# Side-chain substitutions in an antibody Fv against Ancylobacter Ivy

A tyrosine on a helical stretch is the landmark of this site on Ivy, the inhibitor of lysozyme from Ancylobacter. Just before it runs a loop carrying a lysine, a proline and a threonine, and a second loop contributes valines and a tryptophan. We compare a ranked series of antibody Fv variants against this surface. All structures and effects on binding are computed, and none has been tested by experiment.

Target sequence: MQAAARLALVLAVGGTLHASPTQAQGTMPARPHLYELISREPYRSTWNRLIAPVLKNDRWLKGARGVWVPLQPVALNGVRVNIYVLCKPTGCVYGKISAIFAADGHRAYGAFRNATGTQILGSPPLAEHKALLAALH

Starting Fv: VH: QVQLVQSGAEVKKPGASVKVSCKASGYTFLYYLINWVRQATGQGLEWMGWITFIGGFTGYAQKFQGRVTMTRNTSISTAYMELSSLRSEDTAVYYCARISILSKKLAMEYWGQGTTVTVSS VL: QSVLTQPPSVSAAPGQKVTISCSGSSSNIGLGFVSWYQQLPGTAPKLLIYDASKRASGIPDRFSGSKSGTSATLGITGLQTGDEADYYCGTEDFSSDDGLVFGGGTKLTVL

Modelled complex:
Amino acid sequence: MQAAARLALVLAVGGTLHASPTQAQGTMPARPHLYELISREPYRSTWNRLIAPVLKNDRWLKGARGVWVPLQPVALNGVRVNIYVLCKPTGCVYGKISAIFAADGHRAYGAFRNATGTQILGSPPLAEHKALLAALH
Amino acid sequence: QVQLVQSGAEVKKPGASVKVSCKASGYTFLYYLINWVRQATGQGLEWMGWITFIGGFTGYAQKFQGRVTMTRNTSISTAYMELSSLRSEDTAVYYCARISILSKKLAMEYWGQGTTVTVSS
Amino acid sequence: QSVLTQPPSVSAAPGQKVTISCSGSSSNIGLGFVSWYQQLPGTAPKLLIYDASKRASGIPDRFSGSKSGTSATLGITGLQTGDEADYYCGTEDFSSDDGLVFGGGTKLTVL
Repeated sequence: MQAAARLALVLAVGGTLHASPTQAQGTMPARPHLYELISREPYRSTWNRLIAPVLKNDRWLKGARGVWVPLQPVALNGVRVNIYVLCKPTGCVYGKISAIFAADGHRAYGAFRNATGTQILGSPPLAEHKALLAALH
Repeated sequence: QVQLVQSGAEVKKPGASVKVSCKASGYTFLYYLINWVRQATGQGLEWMGWITFIGGFTGYAQKFQGRVTMTRNTSISTAYMELSSLRSEDTAVYYCARISILSKKLAMEYWGQGTTVTVSS
Repeated sequence: QSVLTQPPSVSAAPGQKVTISCSGSSSNIGLGFVSWYQQLPGTAPKLLIYDASKRASGIPDRFSGSKSGTSATLGITGLQTGDEADYYCGTEDFSSDDGLVFGGGTKLTVL
């Protein structure tokens, strides 16, 4: 297995969100969990828009009521971005989503896999598209 | 490596409550959820619900809604299942089971040893 | 009453083959990933098969699984006396939010 994104960096691209460094011991407080991030605007509204196409059949996505899977930030076009990964509580095989938020929190991209297949959310550019799909594996 | 160790057997009277614990060991316990499954003597497996360690979110089977409460203590990697208003029909072995979240291979790969709960008058 | 139907028992001689069926509906097996569990007497269940046909780590290839429509099948060849156990199918129940369901179980006797 080749881990493509093992480097944690702090980068800011016109946004209000700071990337936190990843702790060597895997401590969770270094960055917010997805459910904490989306508890406030603009992330709440952005998340709700992102998941709208798949929410009918996967209600666990509302409020990010799943199991967070840690993933190191990745470099996309010279910018380090956090990728949030969440699995359906009944198992990752039944549902898994990856998501990237813009630094200002007003845009998001995602990839969602469930029993019926994989869907790309939010029309990500090519680099984000590839990173989001890789995060589902 | 991954182990789920449950609390010991319980004997209860009808109307009482029981709280079963399930201690998880292994790396990075916060990234898992615990399912609770029970089995009455000579009967099949019955799913009761799940709890996530991160966030403490729960989902309960409709049959147990209103009587079951699942909680966890992240600092000691322990999940709990409490069942109230016990009846003789609740006599069963109660299992905790963990879904391997980082592996796409498995559903409930790791199971606790089981906790026998006997409800008798 | 179980949502997933399994025969209550099956039996066969050592060395022979047996199949165990699991019948469900379009709202569970038809959409979900099927798993199979072995429960030896006095022990907790053990995962055998996931995603209908994939063997869990350490499970010998004489155990196999398949799914067609709303039914799943566990196959066991080269039966051994140590295979005598209860076998359960399980899957997500999409008619119930974020729930799981098990079959009623099948007791395998090796004669």

Numbering is sequential along each chain and follows no antibody scheme. Binder residues are marked VH or VL.

In the starting model, VH Y31, T52, I54, F57, I101 and L102 cover the target loop from R65 to P70, while VH L33 and W50 meet target P89. VL F33 lies against target V93 and Y94, and VL E92 and D98 both form salt bridges with target K88. Each trial modifies the best design so far, called the parent.

## Trial 1: VH L102->W

VH L102->W, in CDR-H3, is predicted to be harmful. The leucine rests on target V69, whereas the tryptophan variant cannot be placed reliably. The indole may be too large for this spot, and the parent keeps leucine.

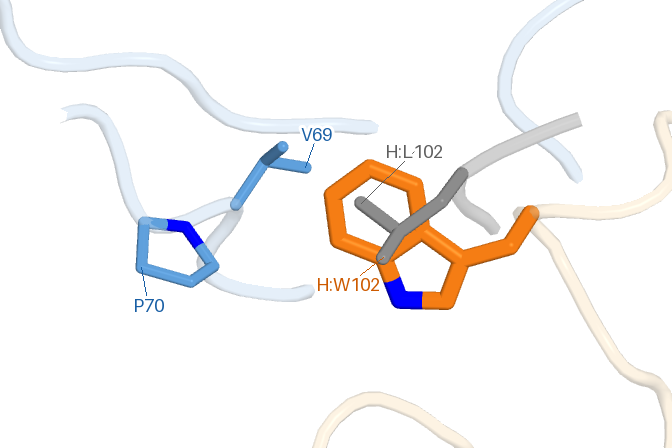
VH L102->W near target V69 and P70, with the old side chain gray, the new one orange and target residues blue. Here and below, any dashes link polar atoms that lie close in one sampled model; the text goes by what most predictions agree on, which may be fewer bonds.

## Trial 2: VL E92->Y

With VL E92->Y in CDR-L3, predicted affinity increases, and this variant becomes the parent. Glutamate pairs with target K88 and touches target Y94. Tyrosine gives up the salt bridge but packs against both T90 and Y94 of the target. Since VL D98 already offers the lysine a countercharge, a ring that covers more surface is plausibly worth more than a second carboxylate.

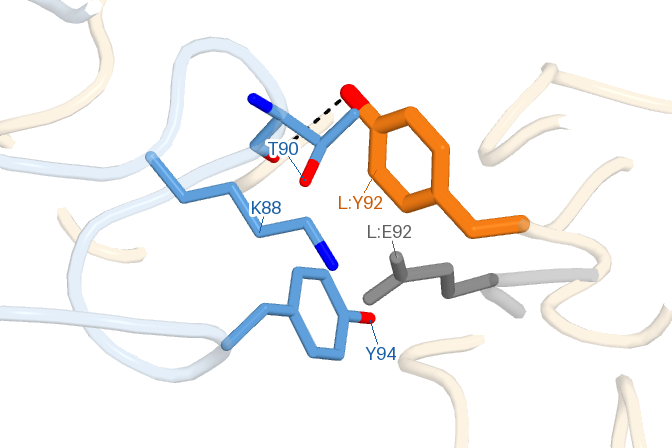
VL E92->Y with target K88, T90 and Y94.

## Trial 3: VL G32->M

VL G32->M, in CDR-L1, decreases predicted affinity and is dropped. Glycine only grazes target Y94. Methionine makes fuller contact, but VL Y92 and VL F94 both lose their packing against that same ring. The long side chain appears to gain its contact at the expense of CDR-L3.

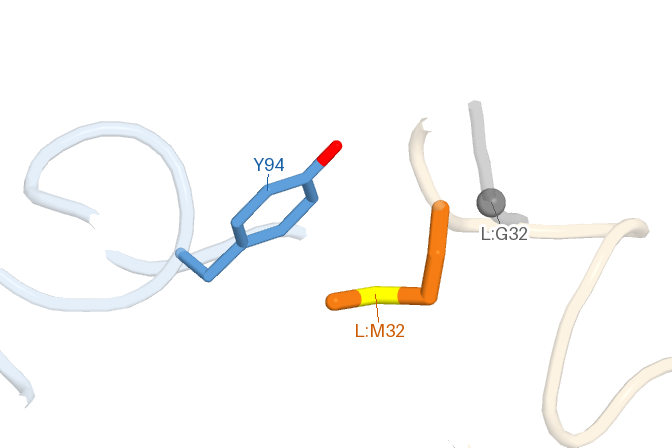
VL G32->M beside target Y94.

## Trial 4: VH F57->W and VL G32->A

Together, VH F57->W in CDR-H2 and VL G32->A are predicted to be helpful, and both are carried forward. The phenylalanine lies against target Y35 and R65; tryptophan covers target R65 and G66 and hydrogen bonds to the G66 backbone, which a phenyl ring cannot do. The alanine reaches target Y94 without the CDR-L3 losses seen with methionine.

The Fv also shifts on the target. VH L33 and W50 pick up target T90, and VH Y31 trades target P70 for V67, while VH I54 leaves target H33 and VH L102 leaves target V69. Neither substitution can be credited alone.

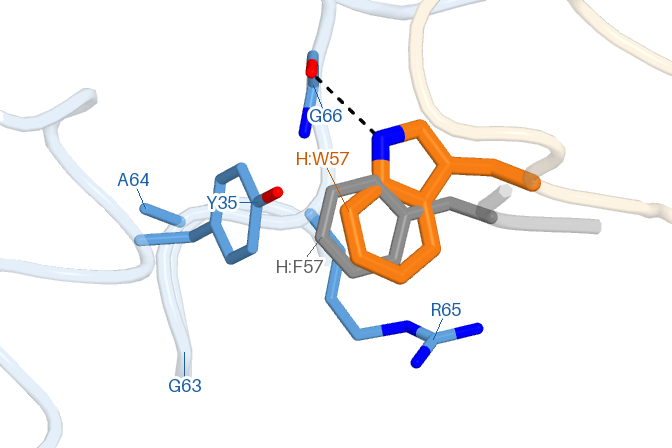
VH F57->W with target Y35, A64, R65 and G66.

## Trial 5: VH I101->W

Predicted affinity decreases sharply with VH I101->W, so isoleucine stays. In the parent, this CDR-H3 residue fits against target P89 and G91, and its main chain hydrogen bonds to that of target C92. Tryptophan yields no dependable binding geometry. Where two backbones approach so closely, there is probably little room for an indole.

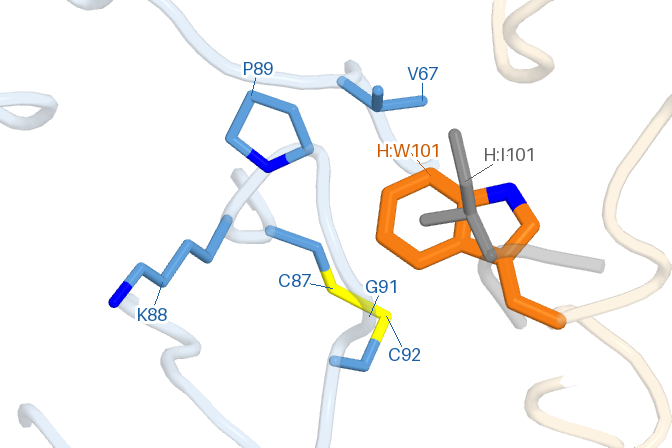
VH I101->W among target V67, P89, G91 and C92.

## Trial 6: VL F94->H

VL F94->H, in CDR-L3, is predicted to be very harmful and is not kept. The phenylalanine packs against target Y94, and with histidine the arrangement of the complex becomes uncertain. A smaller, more polar ring is likely a poor replacement in this hydrophobic contact.

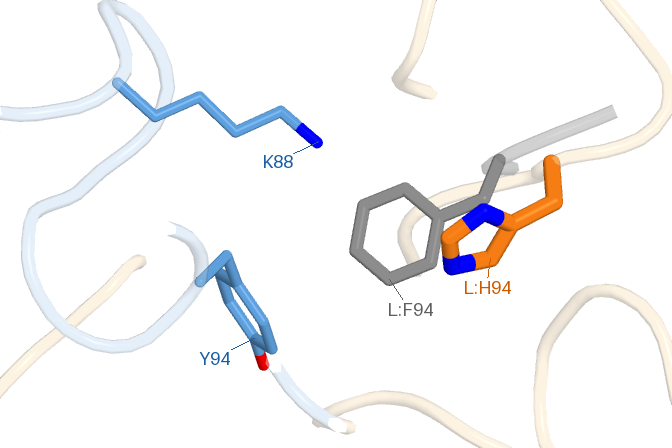
VL F94->H, with the variant laid onto the parent's pose, near target K88 and Y94.

## Trial 7: VL Y92->F

VL Y92->F is predicted to be harmless but brings no advantage, so the parent retains tyrosine. Removing the hydroxyl removes a hydrogen bond to the backbone of target T90, while the ring still contacts target T90 and Y94. Elsewhere, VL F33 gains target V93, VL F94 gains target K88 and T90, and VH L33 loses target T90. The ring seems to supply most of this position's value, although the new packing may offset the missing bond.

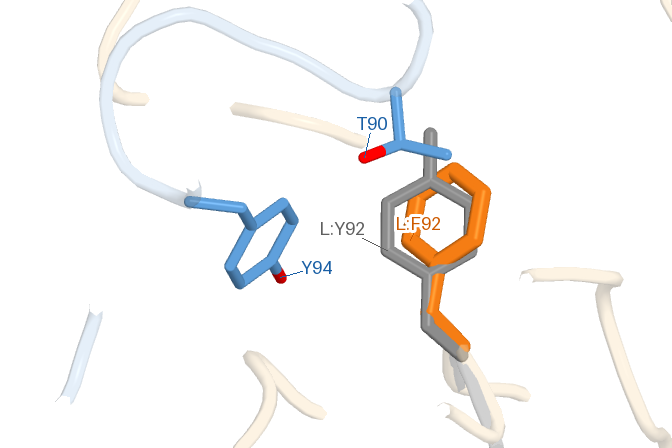
VL Y92->F with target T90 and Y94.

## Trial 8: VH L106->F

VH L106->F, in CDR-H3, causes a large decrease in predicted affinity, and the parent stands. Leucine sits against target G91, V93 and Y94, where the loop enters the helix. The phenylalanine variant has no well-defined placement, perhaps because a broad, rigid ring fits this corner poorly.

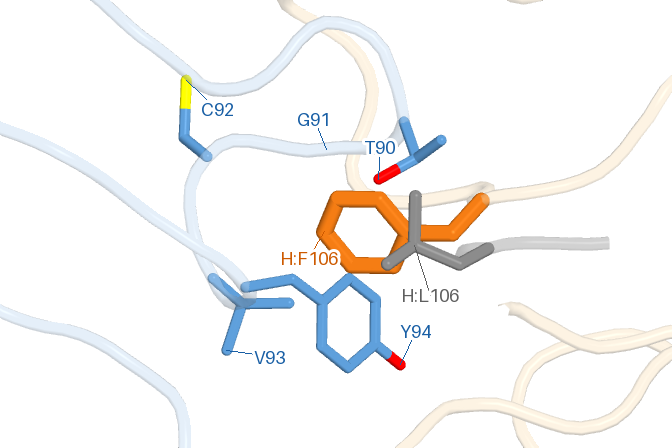
VH L106->F beside the target stretch from T90 to Y94.

## Trial 9: VL L100->D

VL L100->D, in CDR-L3, is predicted to be helpful and joins the parent. Neither residue makes a persistent target contact here, so the effect is presumably indirect. VL Y92 gains packing with target K88 and exchanges its hydrogen bond to the backbone of target T90 for one to the side chain. VL F33 moves its packing from target Y94 to V93. Aspartate may adjust how the loop sits, but the contacts do not establish a cause.

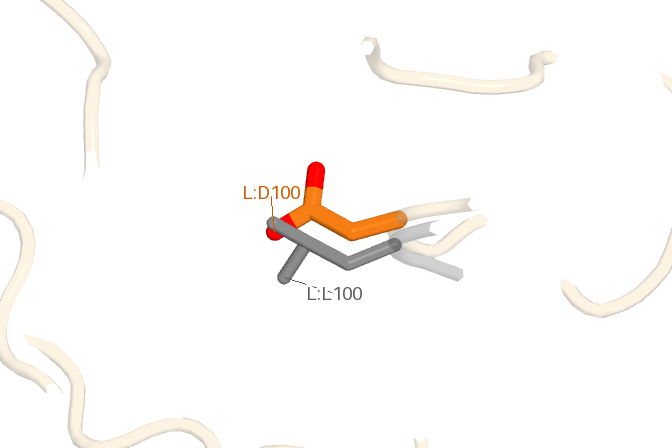
VL L100->D, with no target residue close enough to be drawn.

## Trial 10: VH G55->F and VL Y92->M

Combining VH G55->F in CDR-H2 with VL Y92->M is predicted to be very harmful, and neither is retained. The glycine just brushes target W68, while the tyrosine contacts target K88, T90 and Y94 and hydrogen bonds to the threonine. The double variant gives no trustworthy model of the complex. Loss of the tyrosine ring, new bulk in CDR-H2, or both could be responsible.

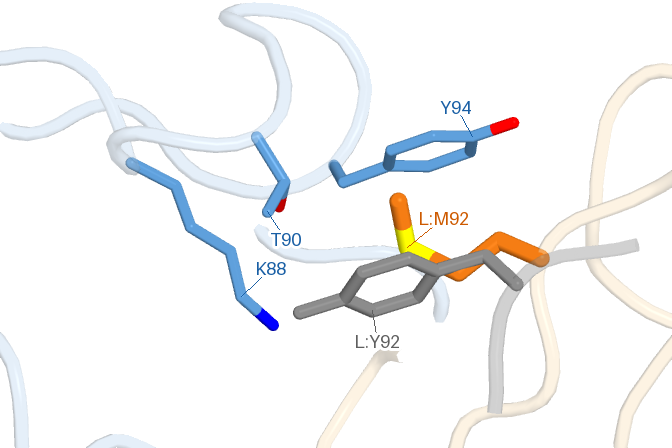
VL Y92->M with target K88, T90 and Y94.

## Trial 11: VH L106->P

With VH L106->P, predicted affinity increases, giving a new parent. Proline keeps leucine's contacts with target V93 and Y94 and lets go of target G91. Around it, VH W57 gains target P89, VH I101 gains target V67, and VL F33 packs against target Y94 again. In exchange, target Y94 loses its contact with VL A32 and its hydrogen bond to the VL F33 backbone, and VL Y92 stops packing against target K88.

Proline is compact and restricts the backbone, so it may hold CDR-H3 in a shape that suits the neighboring contacts.

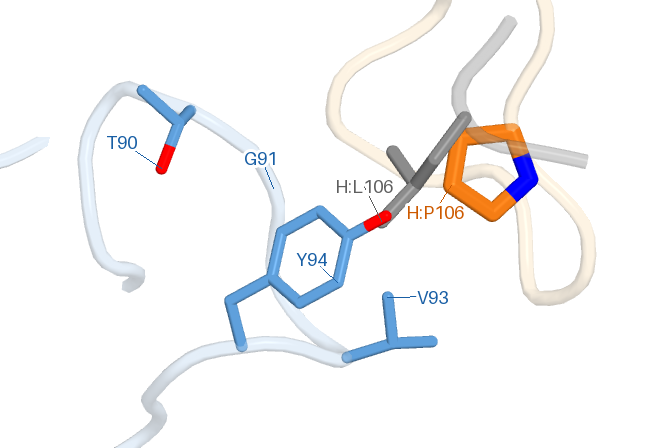
VH L106->P with target T90, G91, V93 and Y94.

## Trial 12: VH P106->Y

VH P106->Y is predicted to be harmful, so proline remains. Tyrosine touches the same target residues, V93 and Y94, and the VL contacts lost in the previous trial return, though VL Y92 loses a hydrogen bond to target K88. These contacts alone do not clearly explain the decrease. Taken with the phenylalanine result, it suggests that this position prefers a compact aliphatic residue to an aromatic one.

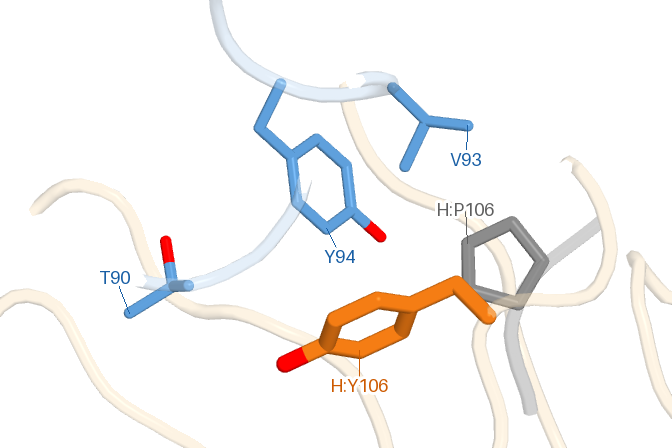
VH P106->Y with target T90, V93 and Y94.

## Trial 13: VH S103->V

For VH S103->V, in CDR-H3, predicted affinity decreases steeply, and serine is kept. Both residues make only glancing contact with target V93, so direct contacts do not account for the result. A nonpolar, beta-branched side chain might disturb the loop's own conformation.

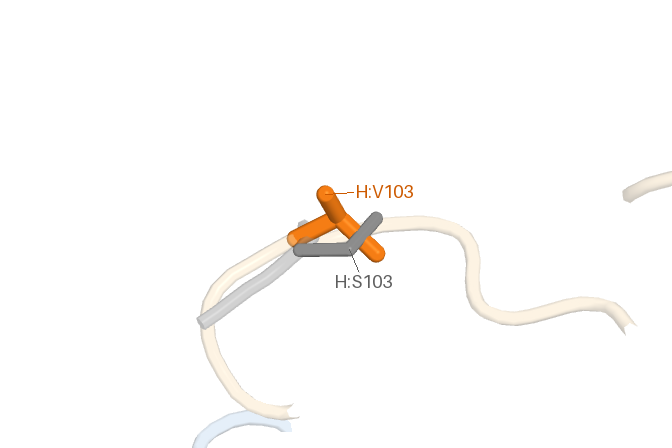
VH S103->V, with no target residue near enough to be drawn.

## Trial 14: VL L31->M

VL L31->M, in CDR-L1, leaves predicted affinity about the same, and the parent is unchanged. Either side chain merely skims target A115, as expected of a peripheral position that accepts similar hydrophobic residues.

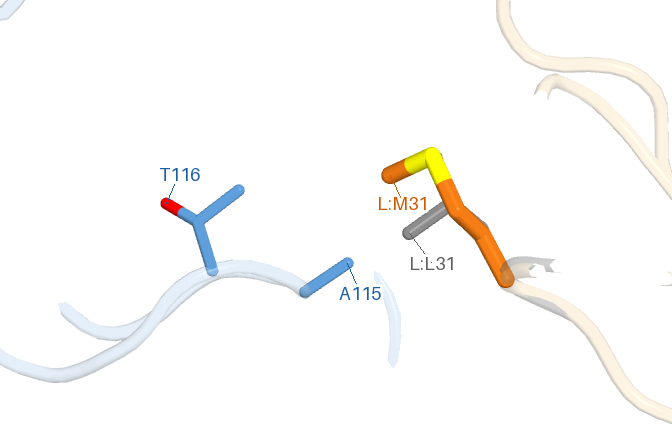
VL L31->M, with the parent laid onto the variant's pose, near target A115 and T116.

## Trial 15: VH I54->M

The CDR-H2 substitution VH I54->M is predicted to be harmless, with no gain to carry forward. Methionine lies against target V67 and W68 just as isoleucine does. This nonpolar patch apparently accommodates either a branched or a flexible chain.

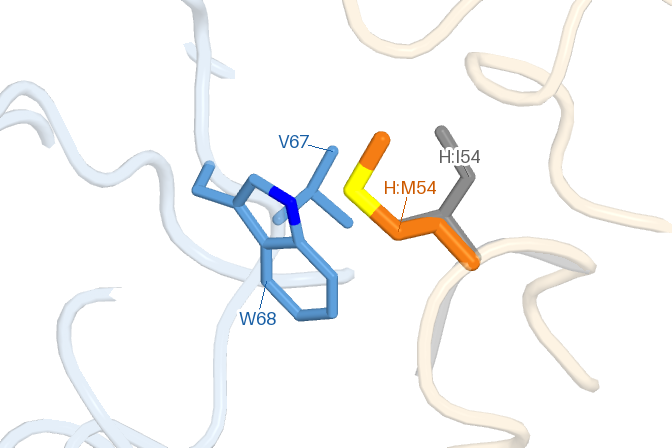
VH I54->M with target V67 and W68.

## Trial 16: VL F33->A

Predicted affinity hardly changes with VL F33->A in CDR-L1, and the parent keeps phenylalanine. The ring covers target V93 and Y94, whereas alanine has no lasting contact with the target. This packing therefore seems to contribute little, perhaps because CDR-H3 and CDR-L3 already engage the helix. A visible contact is not necessarily an important one.

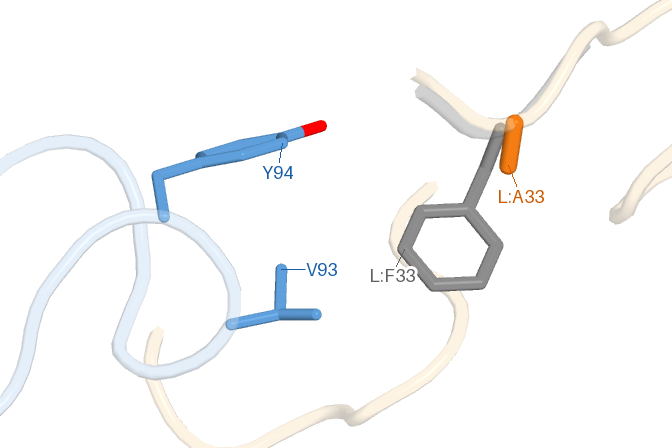
VL F33->A with target V93 and Y94.

## Trial 17: VH W57->D and VL F33->V

Pairing VH W57->D with VL F33->V greatly decreases predicted affinity, and neither is adopted. Tryptophan spans target R65, G66 and P89 and hydrogen bonds to the G66 backbone. Aspartate scarcely reaches these residues and forms no salt bridge with the arginine. The valine lacks phenylalanine's packing but makes a backbone hydrogen bond to target Y94. VL L31 and A32 gain contacts with target A115 and Y94 respectively, while VH I54 loses target W68.

Because alanine is tolerated at VL 33, loss of the tryptophan is the likelier cause, although neither substitution is tested alone.

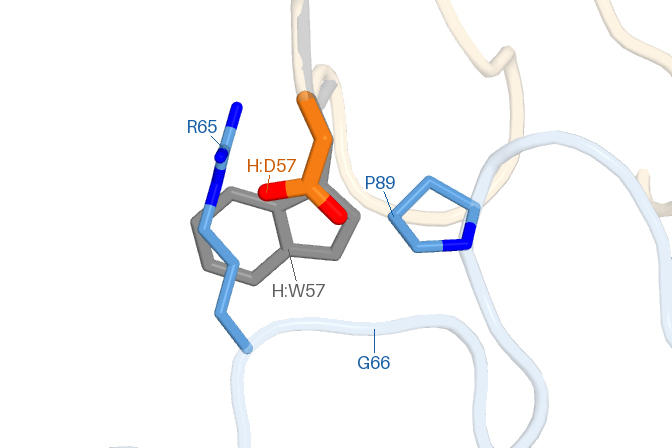
VH W57->D, with the parent laid onto the variant's pose, near target R65, G66 and P89.

## The best design and what this target wants

The best design of the series is the one from trial 11, carrying VH F57->W and L106->P with VL G32->A, E92->Y and L100->D. It ranks far above the start in the predictions, and its interface is modeled with confidence.

Final Fv: VH: QVQLVQSGAEVKKPGASVKVSCKASGYTFLYYLINWVRQATGQGLEWMGWITFIGGWTGYAQKFQGRVTMTRNTSISTAYMELSSLRSEDTAVYYCARISILSKKPAMEYWGQGTTVTVSS VL: QSVLTQPPSVSAAPGQKVTISCSGSSSNIGLAFVSWYQQLPGTAPKLLIYDASKRASGIPDRFSGSKSGTSATLGITGLQTGDEADYYCGTYDFSSDDGDVFGGGTKLTVL

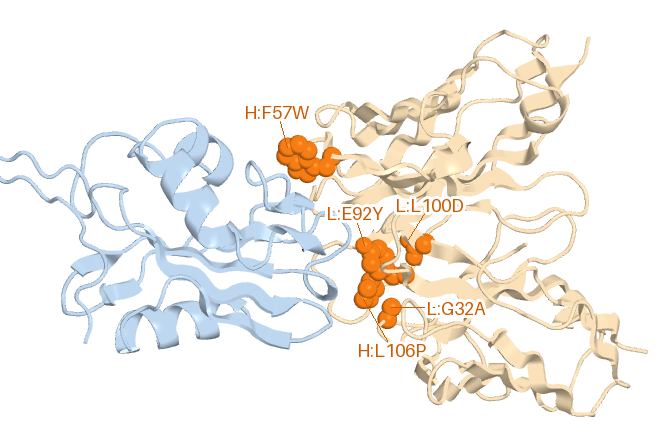
The final complex, with the target pale blue, the binder pale orange and the side chains that differ from the start as orange spheres.

The predictions favor aromatic rings at VL 92 and VL 94 around target Y94. Tyrosine or phenylalanine serves at VL 92, which also covers target T90, and phenylalanine is much preferred to histidine at VL 94. VL D98, never varied, supplies the salt bridge to target K88. Aspartate is favored over leucine at VL 100, apparently through an indirect effect.

Along the target stretch from G91 to Y94, the models favor modest side chains in CDR-H3: isoleucine at VH 101, with its backbone bonded to target C92, and proline at VH 106. On the target loop from R65 to W68, they support isoleucine or methionine at VH 54 and a large aromatic at VH 57. Tryptophan there can also bond to the target backbone, though its predicted benefit is seen only together with alanine at VL 32.

The predictions argue against tryptophan at VH 101 or 102, aromatics at VH 106, valine at VH 103, methionine at VL 32 and probably aspartate at VH 57. VL 31 and VL 33 look more forgiving.